An arginine on a strand of N-(5'-phosphoribosyl)anthranilate isomerase marks this site, and the starting nanobody gathers its CDR3 loop around it. CDR2 rests against a nearby helix, while CDR1 reaches an aspartate in a target loop. The structures and binding effects described here are all computed, not measured.

Target sequence: MRIRVKICGITRLEDAMAAVQHGADAIGFILWPQSERYISPEEAGRIVKCLPPFVRAVGVYVNPDKSWVEETSATAGLDLLQFHGDESADFCSRFHLPYIKAVRVRDGLDLLQYAQHYAGARGLLLDAYTAGIPGGTGHVFDWKLIPAELPLPWILSGGLHPGNITDAIGQTHLSAIDVSSGVEVAKGIKDVNKISAFMQRVRSCEDVRSS

Starting nanobody: QVQLQESGGGLVAAGGSLRLSCAASGNIFRIRTTGWYRQAPGKERELVASINKPGITEYADSVKGRFTISRDNAKNTVYLAMASLKPEDTAVYYCAADTKPREGGDPLLAKDVAYWGQGTQVTVSS

A model of the two together, with the target as the first chain:
């Protein structure tokens, strides 16, 4: 069974093409201007036009205005929306594109309630929480917090890199992965060697699972 | 410019029930998460329950299954239905609201509360 992989925080064409050439299923663009990995919708659109067929273009937002999502998704040519804020399910469903709802997992968080509340999402993206730090923290959360049965597809995110992805796949029944800083040389700049190593480890784990 | 008014506190026998209300007025569109804190004598204020803008609820372990938080948007009121009350639930209960944009799953923290109510006493007799 193939594990789906999104490489997120893409800011350069060469990094998008490296990700795709190494087998990424999706490319993520941060359309939240406060992010150090922010890319303008126009620049994202130039990259999207170069992607081969069947590679998903995902836009990432944090508590955006409706008009921002409408304008940037059209300009960039996005296939999928990812909402990281406290956006309501009603808000997330008001666009002509499918969406993923992100949640920062911590002890005490009720993931089953999230899955029910956001039942219209294509899945939940499970990210790490660190008190007092906004955005992605680069740290993993305790993967035992993931319920054995979650009624939505889910994507593992947060602190993943070539050195820990085998453990993540071994400890969970994940079918989708999101990685950003774990395959970078600097914020918003990917390292092709880390992308290659990450993808190779994912594909090796697939072979073991299918035997 | 948000005002929070609690009501519904009082004296109740162990095993009894109460419903607290928190009515919000003023610039209520700024509110993102509303919650209930409580403070027993000599103790720190602790979160009891919260409900965020999308309607996701969270409870302290000590009250799960006994307390229910809910919201009536038409009345701008958040409720805390308390059942199976115990003497250890005795406390001043405070309505709390924050106005900060939040990431999905982030908790209501006391340091981030922008508005507090005056508090209402709940006393559970043994």
């Amino acid at each position: 069974m193939r594990i789906r992989v999104k490489i997120c925080g893409i800011t350069r064409l060469e990094d998008a093409m490296a990700a795709v050439q190494h087998g990424a299923d999706a490319i993520g663009f941060i359309l939240w201007p406060q992010s150090e990995r922010y890319i303008s919708p126009e620049e994202a659109g130039r990259i999207v036009k170069c992607l081969p067929p069947f590679v998903r273009a995902v836009g990432v937002y944090v508590n955006p205005d409706k008009s921002w999502v409408e304008e940037t998704s059209a300009t960039a040519g996005l296939d999928l929306l990812q909402f990281h804020g406290d956006e309501s399910a009603d808000f997330c469903s008001r666009f002509h594109l499918p969406y993923i709802k992100a949640v920062r997992v911590r002890d005490g968080l009720d993931l089953l309630q999230y899955a029910q509340h956001y039942a219209g999402a294509r899945g939940l993206l499970l990210d790490a929480y660190t008190a007092g730090i906004p955005g992605g923290t680069g740290h993993v959360f305790d993967w035992k917090l993931i319920p054995a049965e979650l009624p939505l597809p889910w994507i593992l995110s947060g602190g993943l890199h070539p050195g820990n992805i085998t453990d993540a796949i071994g400890q969970t029944h994940l079918s989708a992965i999101d990685v950003s800083s774990g395959v970078e040389v600097a914020k918003g700049i990917k390292d092709v060697n880390k992308i290659s190593a990450f993808m190779q480890r994912v594909r090796s784990c697939e072979d073991v699972r299918s035997s | 410019q948000v005002q929070l008014q609690e009501s519904g506190g009082g004296l109740v026998a162990a095993g009894g029930s109460l419903r607290l209300s928190c009515a919000a007025s003023g610039n209520i569109f700024r509110i993102r998460t509303t919650g209930w804190y409580r403070q027993a004598p000599g103790k720190e204020r602790e979160l009891v329950a919260s409900i965020n803008k999308p309607g996701i609820t969270e409870y302290a372990d000590s009250v799960k299954g006994r307390f229910t938080i809910s919201r009536d948007n038409a009345k701008n009121t958040v409720y805390l239905a308390m059942a199976s009350l115990k003497p250890e639930d005795t406390a001043v209960y405070y309505c709390a609201a924050d106005t900060k944009p939040r990431e999905g799953g982030d908790p209501l923290l006391a340091k981030d509360v922008a508005y507090w109510g005056q508090g209402t006493q709940v006393t559970v007799s043994s």

Numbering runs sequentially along each chain, without an antibody scheme. Every swap is in the binder, and each round is compared with the working design, the best so far.

## Round 1

Ile56 in CDR2 packs against the target's helical Gln113, Tyr114 and His117, while Leu109 in CDR3 grazes target Tyr129. What effect do Ile56→Leu and Leu109→Val have on binding?

Prediction: Positive, and both swaps enter the working design. Leu56 also reaches target Tyr118, while Val109 makes no lasting contact. Target Tyr114 trades a hydrogen bond with binder Gly105 for one with binder Asn52. Leucine may fit the aromatic patch better, though the swaps share the credit.

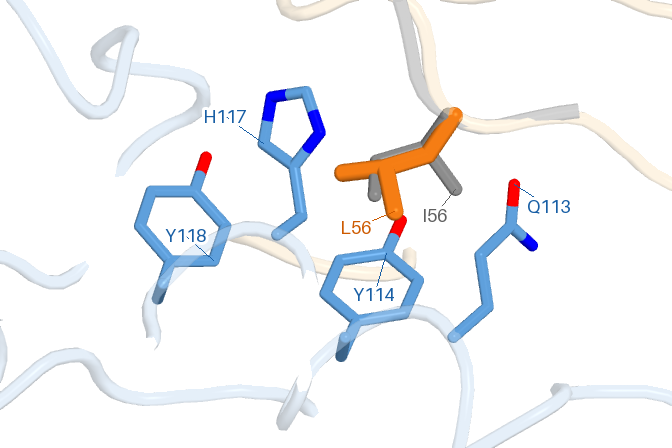
Ile56→Leu beside Gln113, Tyr114, His117 and Tyr118, with the old side chain gray, the new orange and target residues blue. In every panel, a dashed line is a polar contact in that particular model; the description keeps to bonds found in a majority of the models.

## Round 2

Leu56 lies against that helix. Glu103 in CDR3 packs on the target's Arg104 and Pro134, salt-bridges the arginine and hydrogen-bonds to Gly135's backbone. With Leu56→Ile and Glu103→Pro, is binding less or more avid?

Prediction: Far less avid. Ile56 misses target Tyr118, and Pro103 keeps only the packing. Proline's small, rigid ring may fill the space poorly or strain the loop, but either swap could contribute.

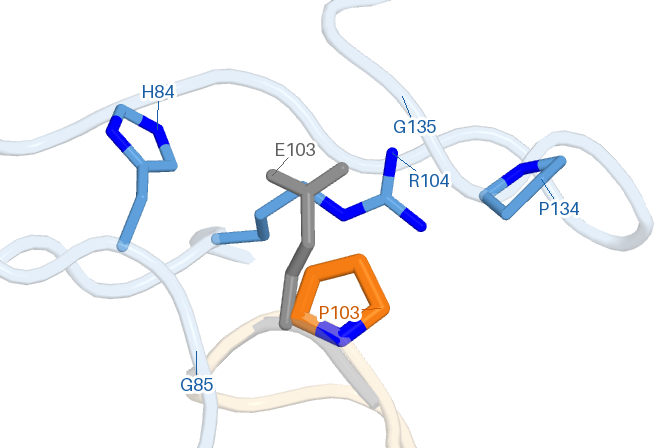
Glu103→Pro near target His84, Gly85, Arg104, Pro134 and Gly135.

## Round 3

In CDR2, Pro54 packs on the target's Asp86 and Ser88, and its backbone hydrogen-bonds to target His117. Gly55 brushes target Gln113. Does the Pro54→Ile, Gly55→Phe variant hold on more tightly?

Prediction: Seemingly not; its grip loosens greatly, and no reliable binding arrangement emerges. Proline and glycine often shape tight turns, so replacing both may distort the loop.

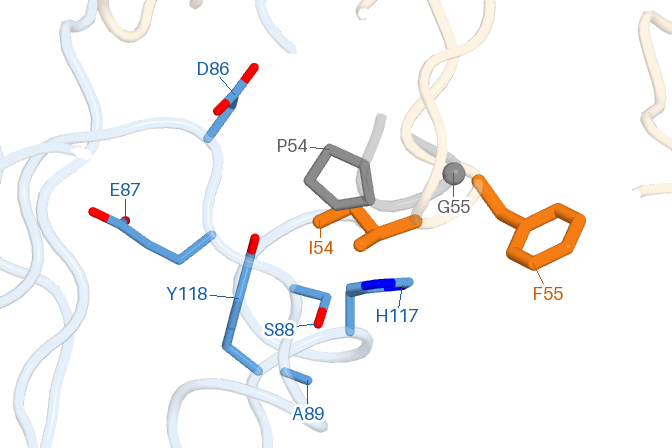
Pro54→Ile and Gly55→Phe, laid onto the earlier pose, near target Asp86, Ser88, His117 and Tyr118.

## Round 4

In what direction, if any, does Gly55→His alone move binding, given that the glycine only skims target Gln113?

Prediction: Sharply downward, again without a trustworthy pose. Despite its scant contact, this position may need glycine's backbone freedom or lack room for a ring.

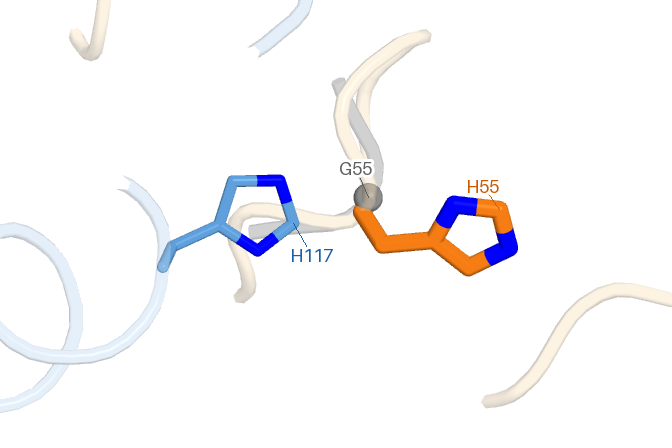
Gly55→His, laid onto the earlier pose, beside target His117.

## Round 5

Leu56 touches the target's Gln113, Tyr114, His117 and Tyr118. What is the effect of Leu56→Val?

Prediction: Negative. Val56 loses target Tyr118, and binder Pro54 slips off target Ser88, although binder Gly105 regains its bond to target Tyr114. Valine, shorter and branched near the backbone, probably covers the patch less fully.

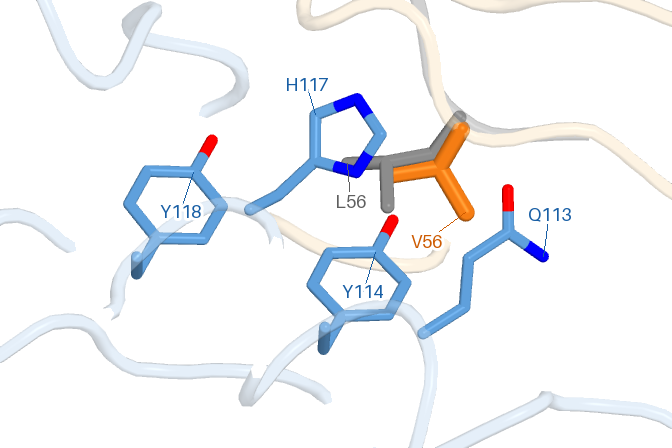
Leu56→Val beside target Gln113, Tyr114, His117 and Tyr118.

## Round 6

Arg32 in CDR1 salt-bridges target Asp86. Arg102 in CDR3 hydrogen-bonds through its backbone to the target's Asn63 and Asp86. Do Arg32→Trp and Arg102→Glu make binding less or more avid?

Prediction: Much less avid, with no dependable placement on the target. Removing two positive charges and adding a negative one near target Asp86 is plausibly unfavorable, though the swaps cannot be separated.

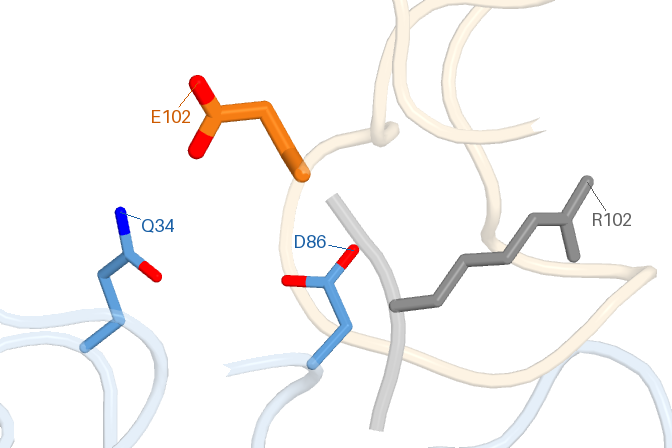
Arg102→Glu, laid onto the earlier pose, near target Gln34 and Asp86.

## Round 7

Glu103 salt-bridges target Arg104, packs against it and target Pro134, and bonds to target Gly135's backbone. Does Glu103→Phe tighten the hold?

Prediction: Seemingly yes, and Phe103 joins the working design. Its ring packs against the target's Trp32, Val62, His84, Arg104, Pro134 and Gly135. Filling this partly hydrophobic pocket apparently outweighs the salt bridge, which suggests that lost charge alone does not explain round 2.

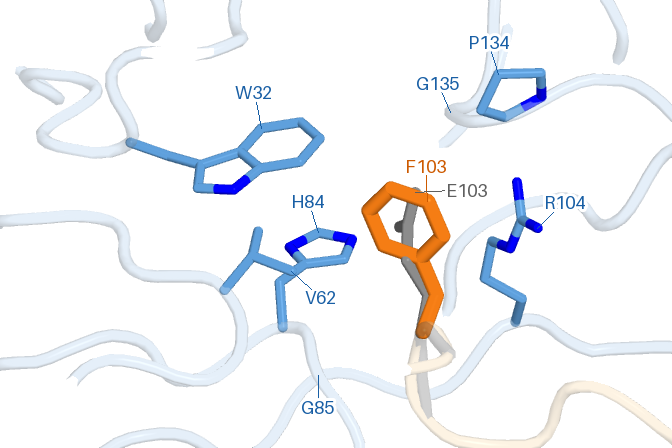
Glu103→Phe among target Trp32, Val62, His84, Arg104, Pro134 and Gly135.

## Round 8

In CDR2, Thr57 hydrogen-bonds to target Gln113 through backbone and side chain, and Glu58 salt-bridges target Arg106. Which way do Thr57→Gly and Glu58→Gln move binding?

Prediction: Steeply downward. Gly57 hardly meets target Gln113, Gln58 offers the arginine only a hydrogen bond, and binder Asp61 now sits near the like-charged target Asp107. Weakening neighboring polar anchors together probably loosens this edge.

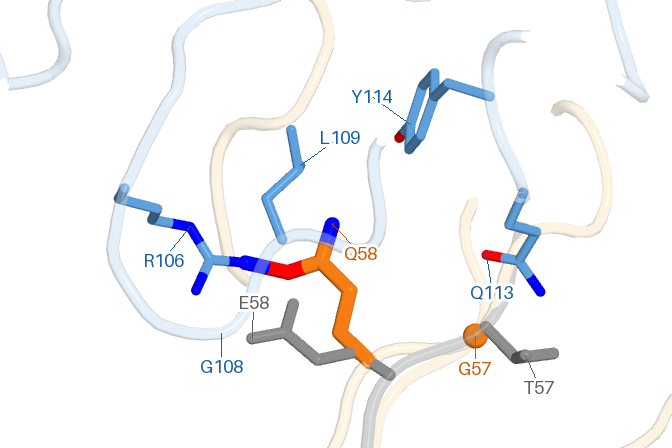
Thr57→Gly and Glu58→Gln near target Arg106, Gln113 and Tyr114.

## Round 9

Leu56 here packs on the target's Gln113, Tyr114 and His117. Asp106 in CDR3 salt-bridges target Arg104 and rests on target Tyr129. What effect do Leu56→Ile and Asp106→Glu have?

Prediction: Negative. Both positions keep their partners, and Glu106 adds packing on the arginine. Target Tyr114 switches its hydrogen bond from binder Asn52 back to binder Gly105, as in round 2. These contacts do not clearly explain the decline.

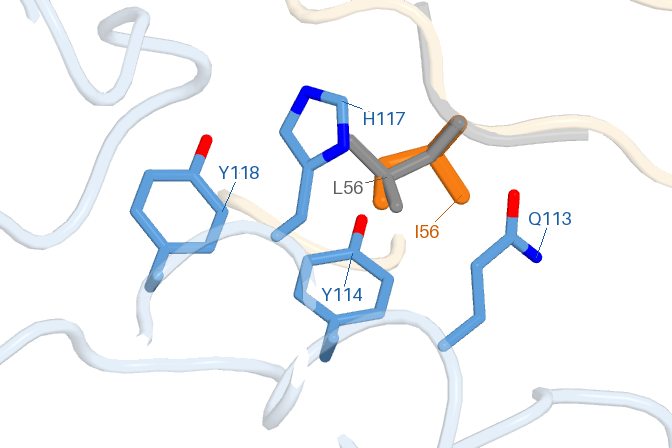
Leu56→Ile beside target Gln113, Tyr114, His117 and Tyr118.

## Round 10

Gly104 in CDR3 forms backbone-to-backbone hydrogen bonds with the target's His84, Gly85 and Arg104. Is the Gly104→Tyr variant a less or more avid binder?

Prediction: Far less avid. Tyrosine gains packing on the target's Lys101, Val103, Tyr114 and Tyr118 but loses the bond to Gly85. A bulky side chain probably disturbs the close backbone fit that glycine allows.

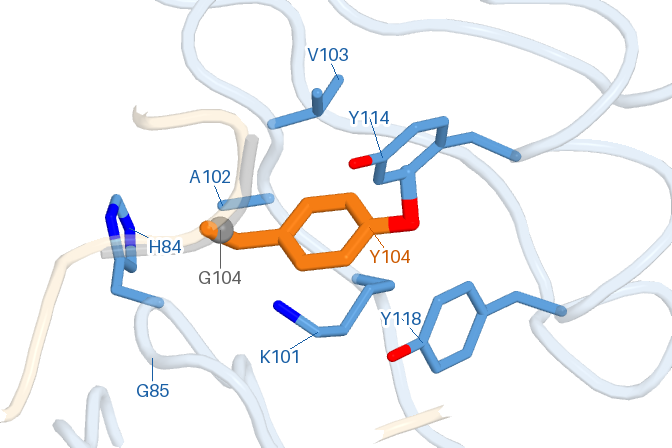
Gly104→Tyr among target His84, Gly85, Lys101, Val103, Tyr114 and Tyr118.

## Round 11

Neither Val109 nor Ala110 in CDR3 touches the target consistently. Do Val109→Glu and Ala110→Glu strengthen the grip?

Prediction: Seemingly not; the grip stays similar, and the working design is unchanged. Glu109 hydrogen-bonds to target Tyr129, while Glu110 finds no steady partner. A bond this peripheral may gain little over bonding to water.

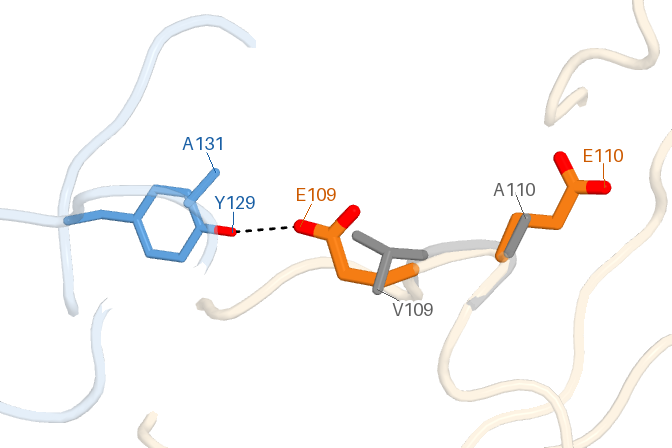
Val109→Glu and Ala110→Glu near target Tyr129 and Ala131.

## Round 12

Arg32 pairs with target Asp86, and Arg102's backbone bonds to the target's Asn63 and Asp86. Where do Arg32→Tyr and Arg102→Thr take binding?

Prediction: Far downward, with no convincing pose. Unlike round 6, this adds no negative charge, so losing one or both arginines may be enough to do the damage.

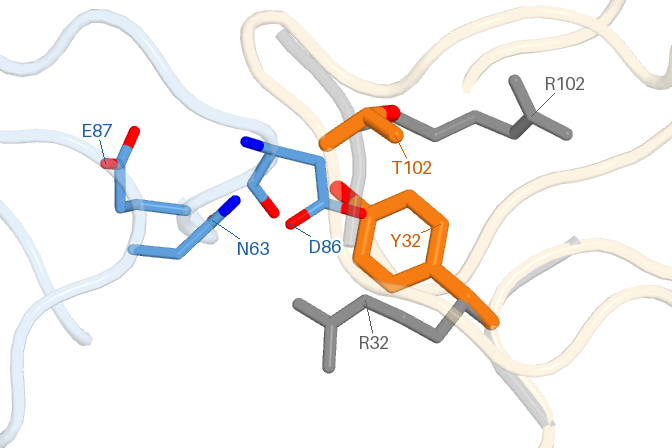
Arg32→Tyr and Arg102→Thr, laid onto the earlier pose, near target Asn63, Asp86 and Glu87.

## Round 13

Arg102 meets the target's Asn63 and Asp86, while the backbone of Gly105 in CDR3 hydrogen-bonds to target Arg106. What is the effect of Arg102→Ile with Gly105→Lys?

Prediction: Strongly negative, leaving the binder's placement uncertain. Isoleucine removes a positive charge near an aspartate, and lysine adds bulk and charge near an arginine. Either could be responsible.

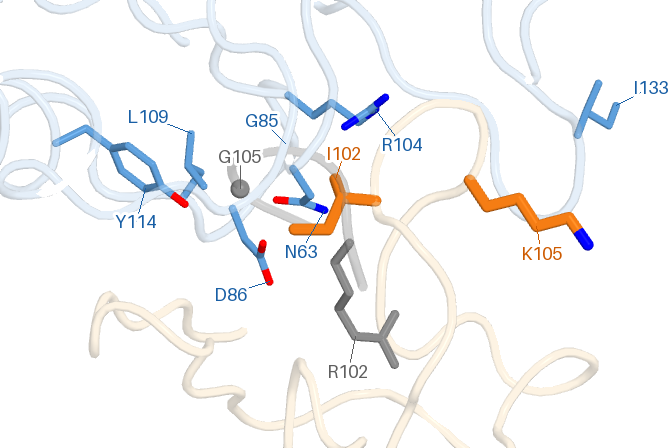
Arg102→Ile and Gly105→Lys near target Asn63, Asp86, Arg104 and Tyr114.

## Round 14

Lys53 in CDR2 has no stable target contact, and Arg102 bonds through its backbone to the target's Asn63 and Asp86. With Lys53→Ser and Arg102→Lys, is binding less or more avid?

Prediction: More avid, and both swaps are carried forward. Ser53 lightly touches target Asp86, and Lys102 preserves the backbone bonds and positive charge. The contacts change too little to explain the gain or credit either swap.

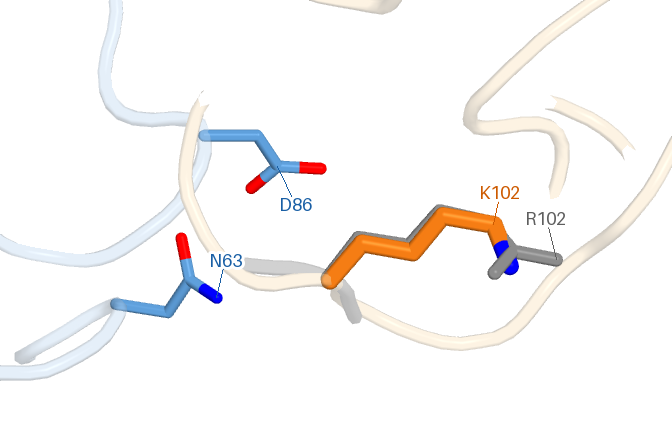
Arg102→Lys beside target Asn63 and Asp86.

## Round 15

Gly105's backbone hydrogen-bonds to target Arg106. Does Gly105→Arg alone give a tighter hold?

Prediction: Seemingly not; the grip weakens drastically, and no credible pose remains. Like lysine in round 13, a long positive side chain may crowd the loop or repel the target's arginine.

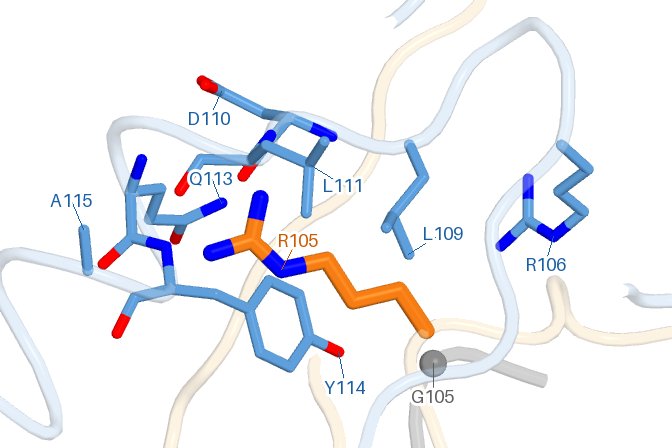
Gly105→Arg, laid onto the earlier pose, near target Arg106, Leu109, Gln113 and Tyr114.

## Round 16

Pro107 in CDR3 packs on the target's Arg106 and Tyr129. In what direction does Pro107→Lys move binding?

Prediction: Sharply downward. Lysine still touches the arginine but loses the tyrosine. It probably sacrifices proline's rigidity and ring packing while bringing like charges together.

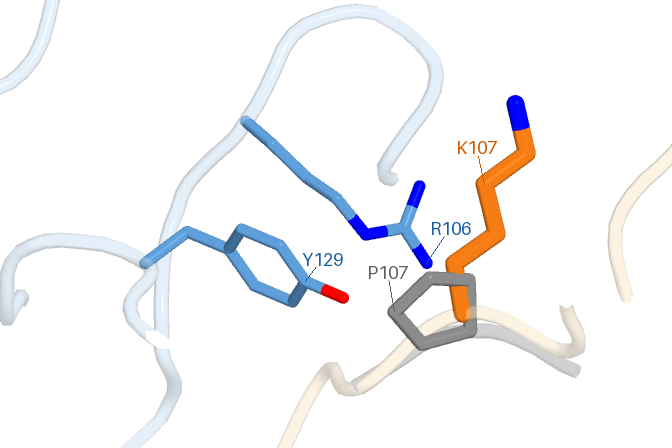
Pro107→Lys beside target Arg106 and Tyr129.

## Round 17

Gly104 bonds to the backbone of the target's His84, Gly85 and Arg104. Asp106 salt-bridges that arginine and packs on target Tyr129. What effect do Gly104→Arg and Asp106→Glu have?

Prediction: Strongly negative, with no reliable pose. Bulk at binder position 104 is the likelier cause, given round 10 and the milder decline with Glu106 in round 9, though neither swap is isolated here.

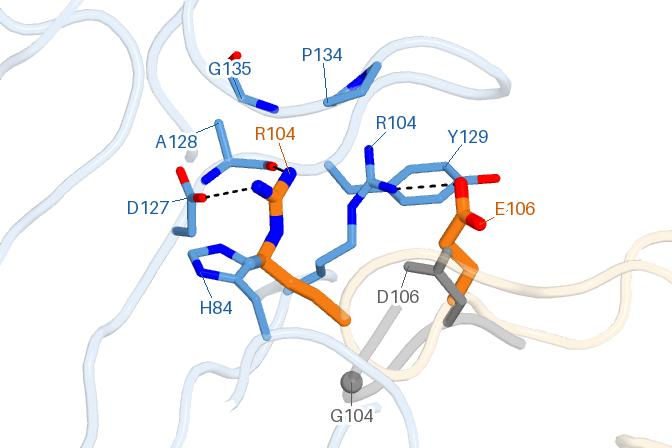
Gly104→Arg and Asp106→Glu near target His84, Arg104, Asp127 and Tyr129.

## What this target wants

The best design comes from round 14 and carries Lys53→Ser, Ile56→Leu, Arg102→Lys, Glu103→Phe and Leu109→Val. It is predicted to bind far better than the start, with a confidently modelled interface.

Final nanobody: QVQLQESGGGLVAAGGSLRLSCAASGNIFRIRTTGWYRQAPGKERELVASINSPGLTEYADSVKGRFTISRDNAKNTVYLAMASLKPEDTAVYYCAADTKPKFGGDPLVAKDVAYWGQGTQVTVSS

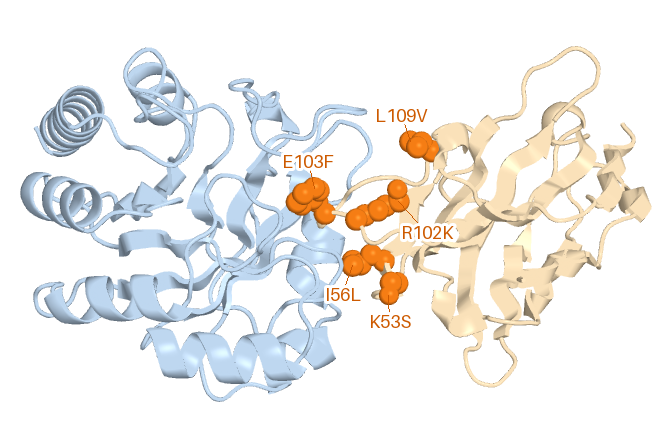
The final complex, with the target pale blue, the binder pale orange and side chains that differ from the start as orange spheres.

In CDR3, the predictions favor an aromatic ring at 103 to fill the pocket by the target's Trp32, Val62 and His84, followed by glycines at 104 and 105 for close backbone bonding. They favor keeping Asp106 against target Arg104, and Pro107 against the target's Arg106 and Tyr129.

In CDR2, they favor the Pro54 and Gly55 pair, leucine at 56 against the helix, a hydrogen-bonding threonine at 57 for target Gln113, and an acidic residue at 58 for target Arg106. Positive side chains at binder positions 32 and 102 appear to suit the region around target Asp86, although neither position is changed alone. Binder positions 109 and 110 look tolerant.

The predictions argue against putting bulk on the glycines at 55, 104 and 105, shortening Leu56, stripping polar anchors, or placing positive charge beside the target's arginines.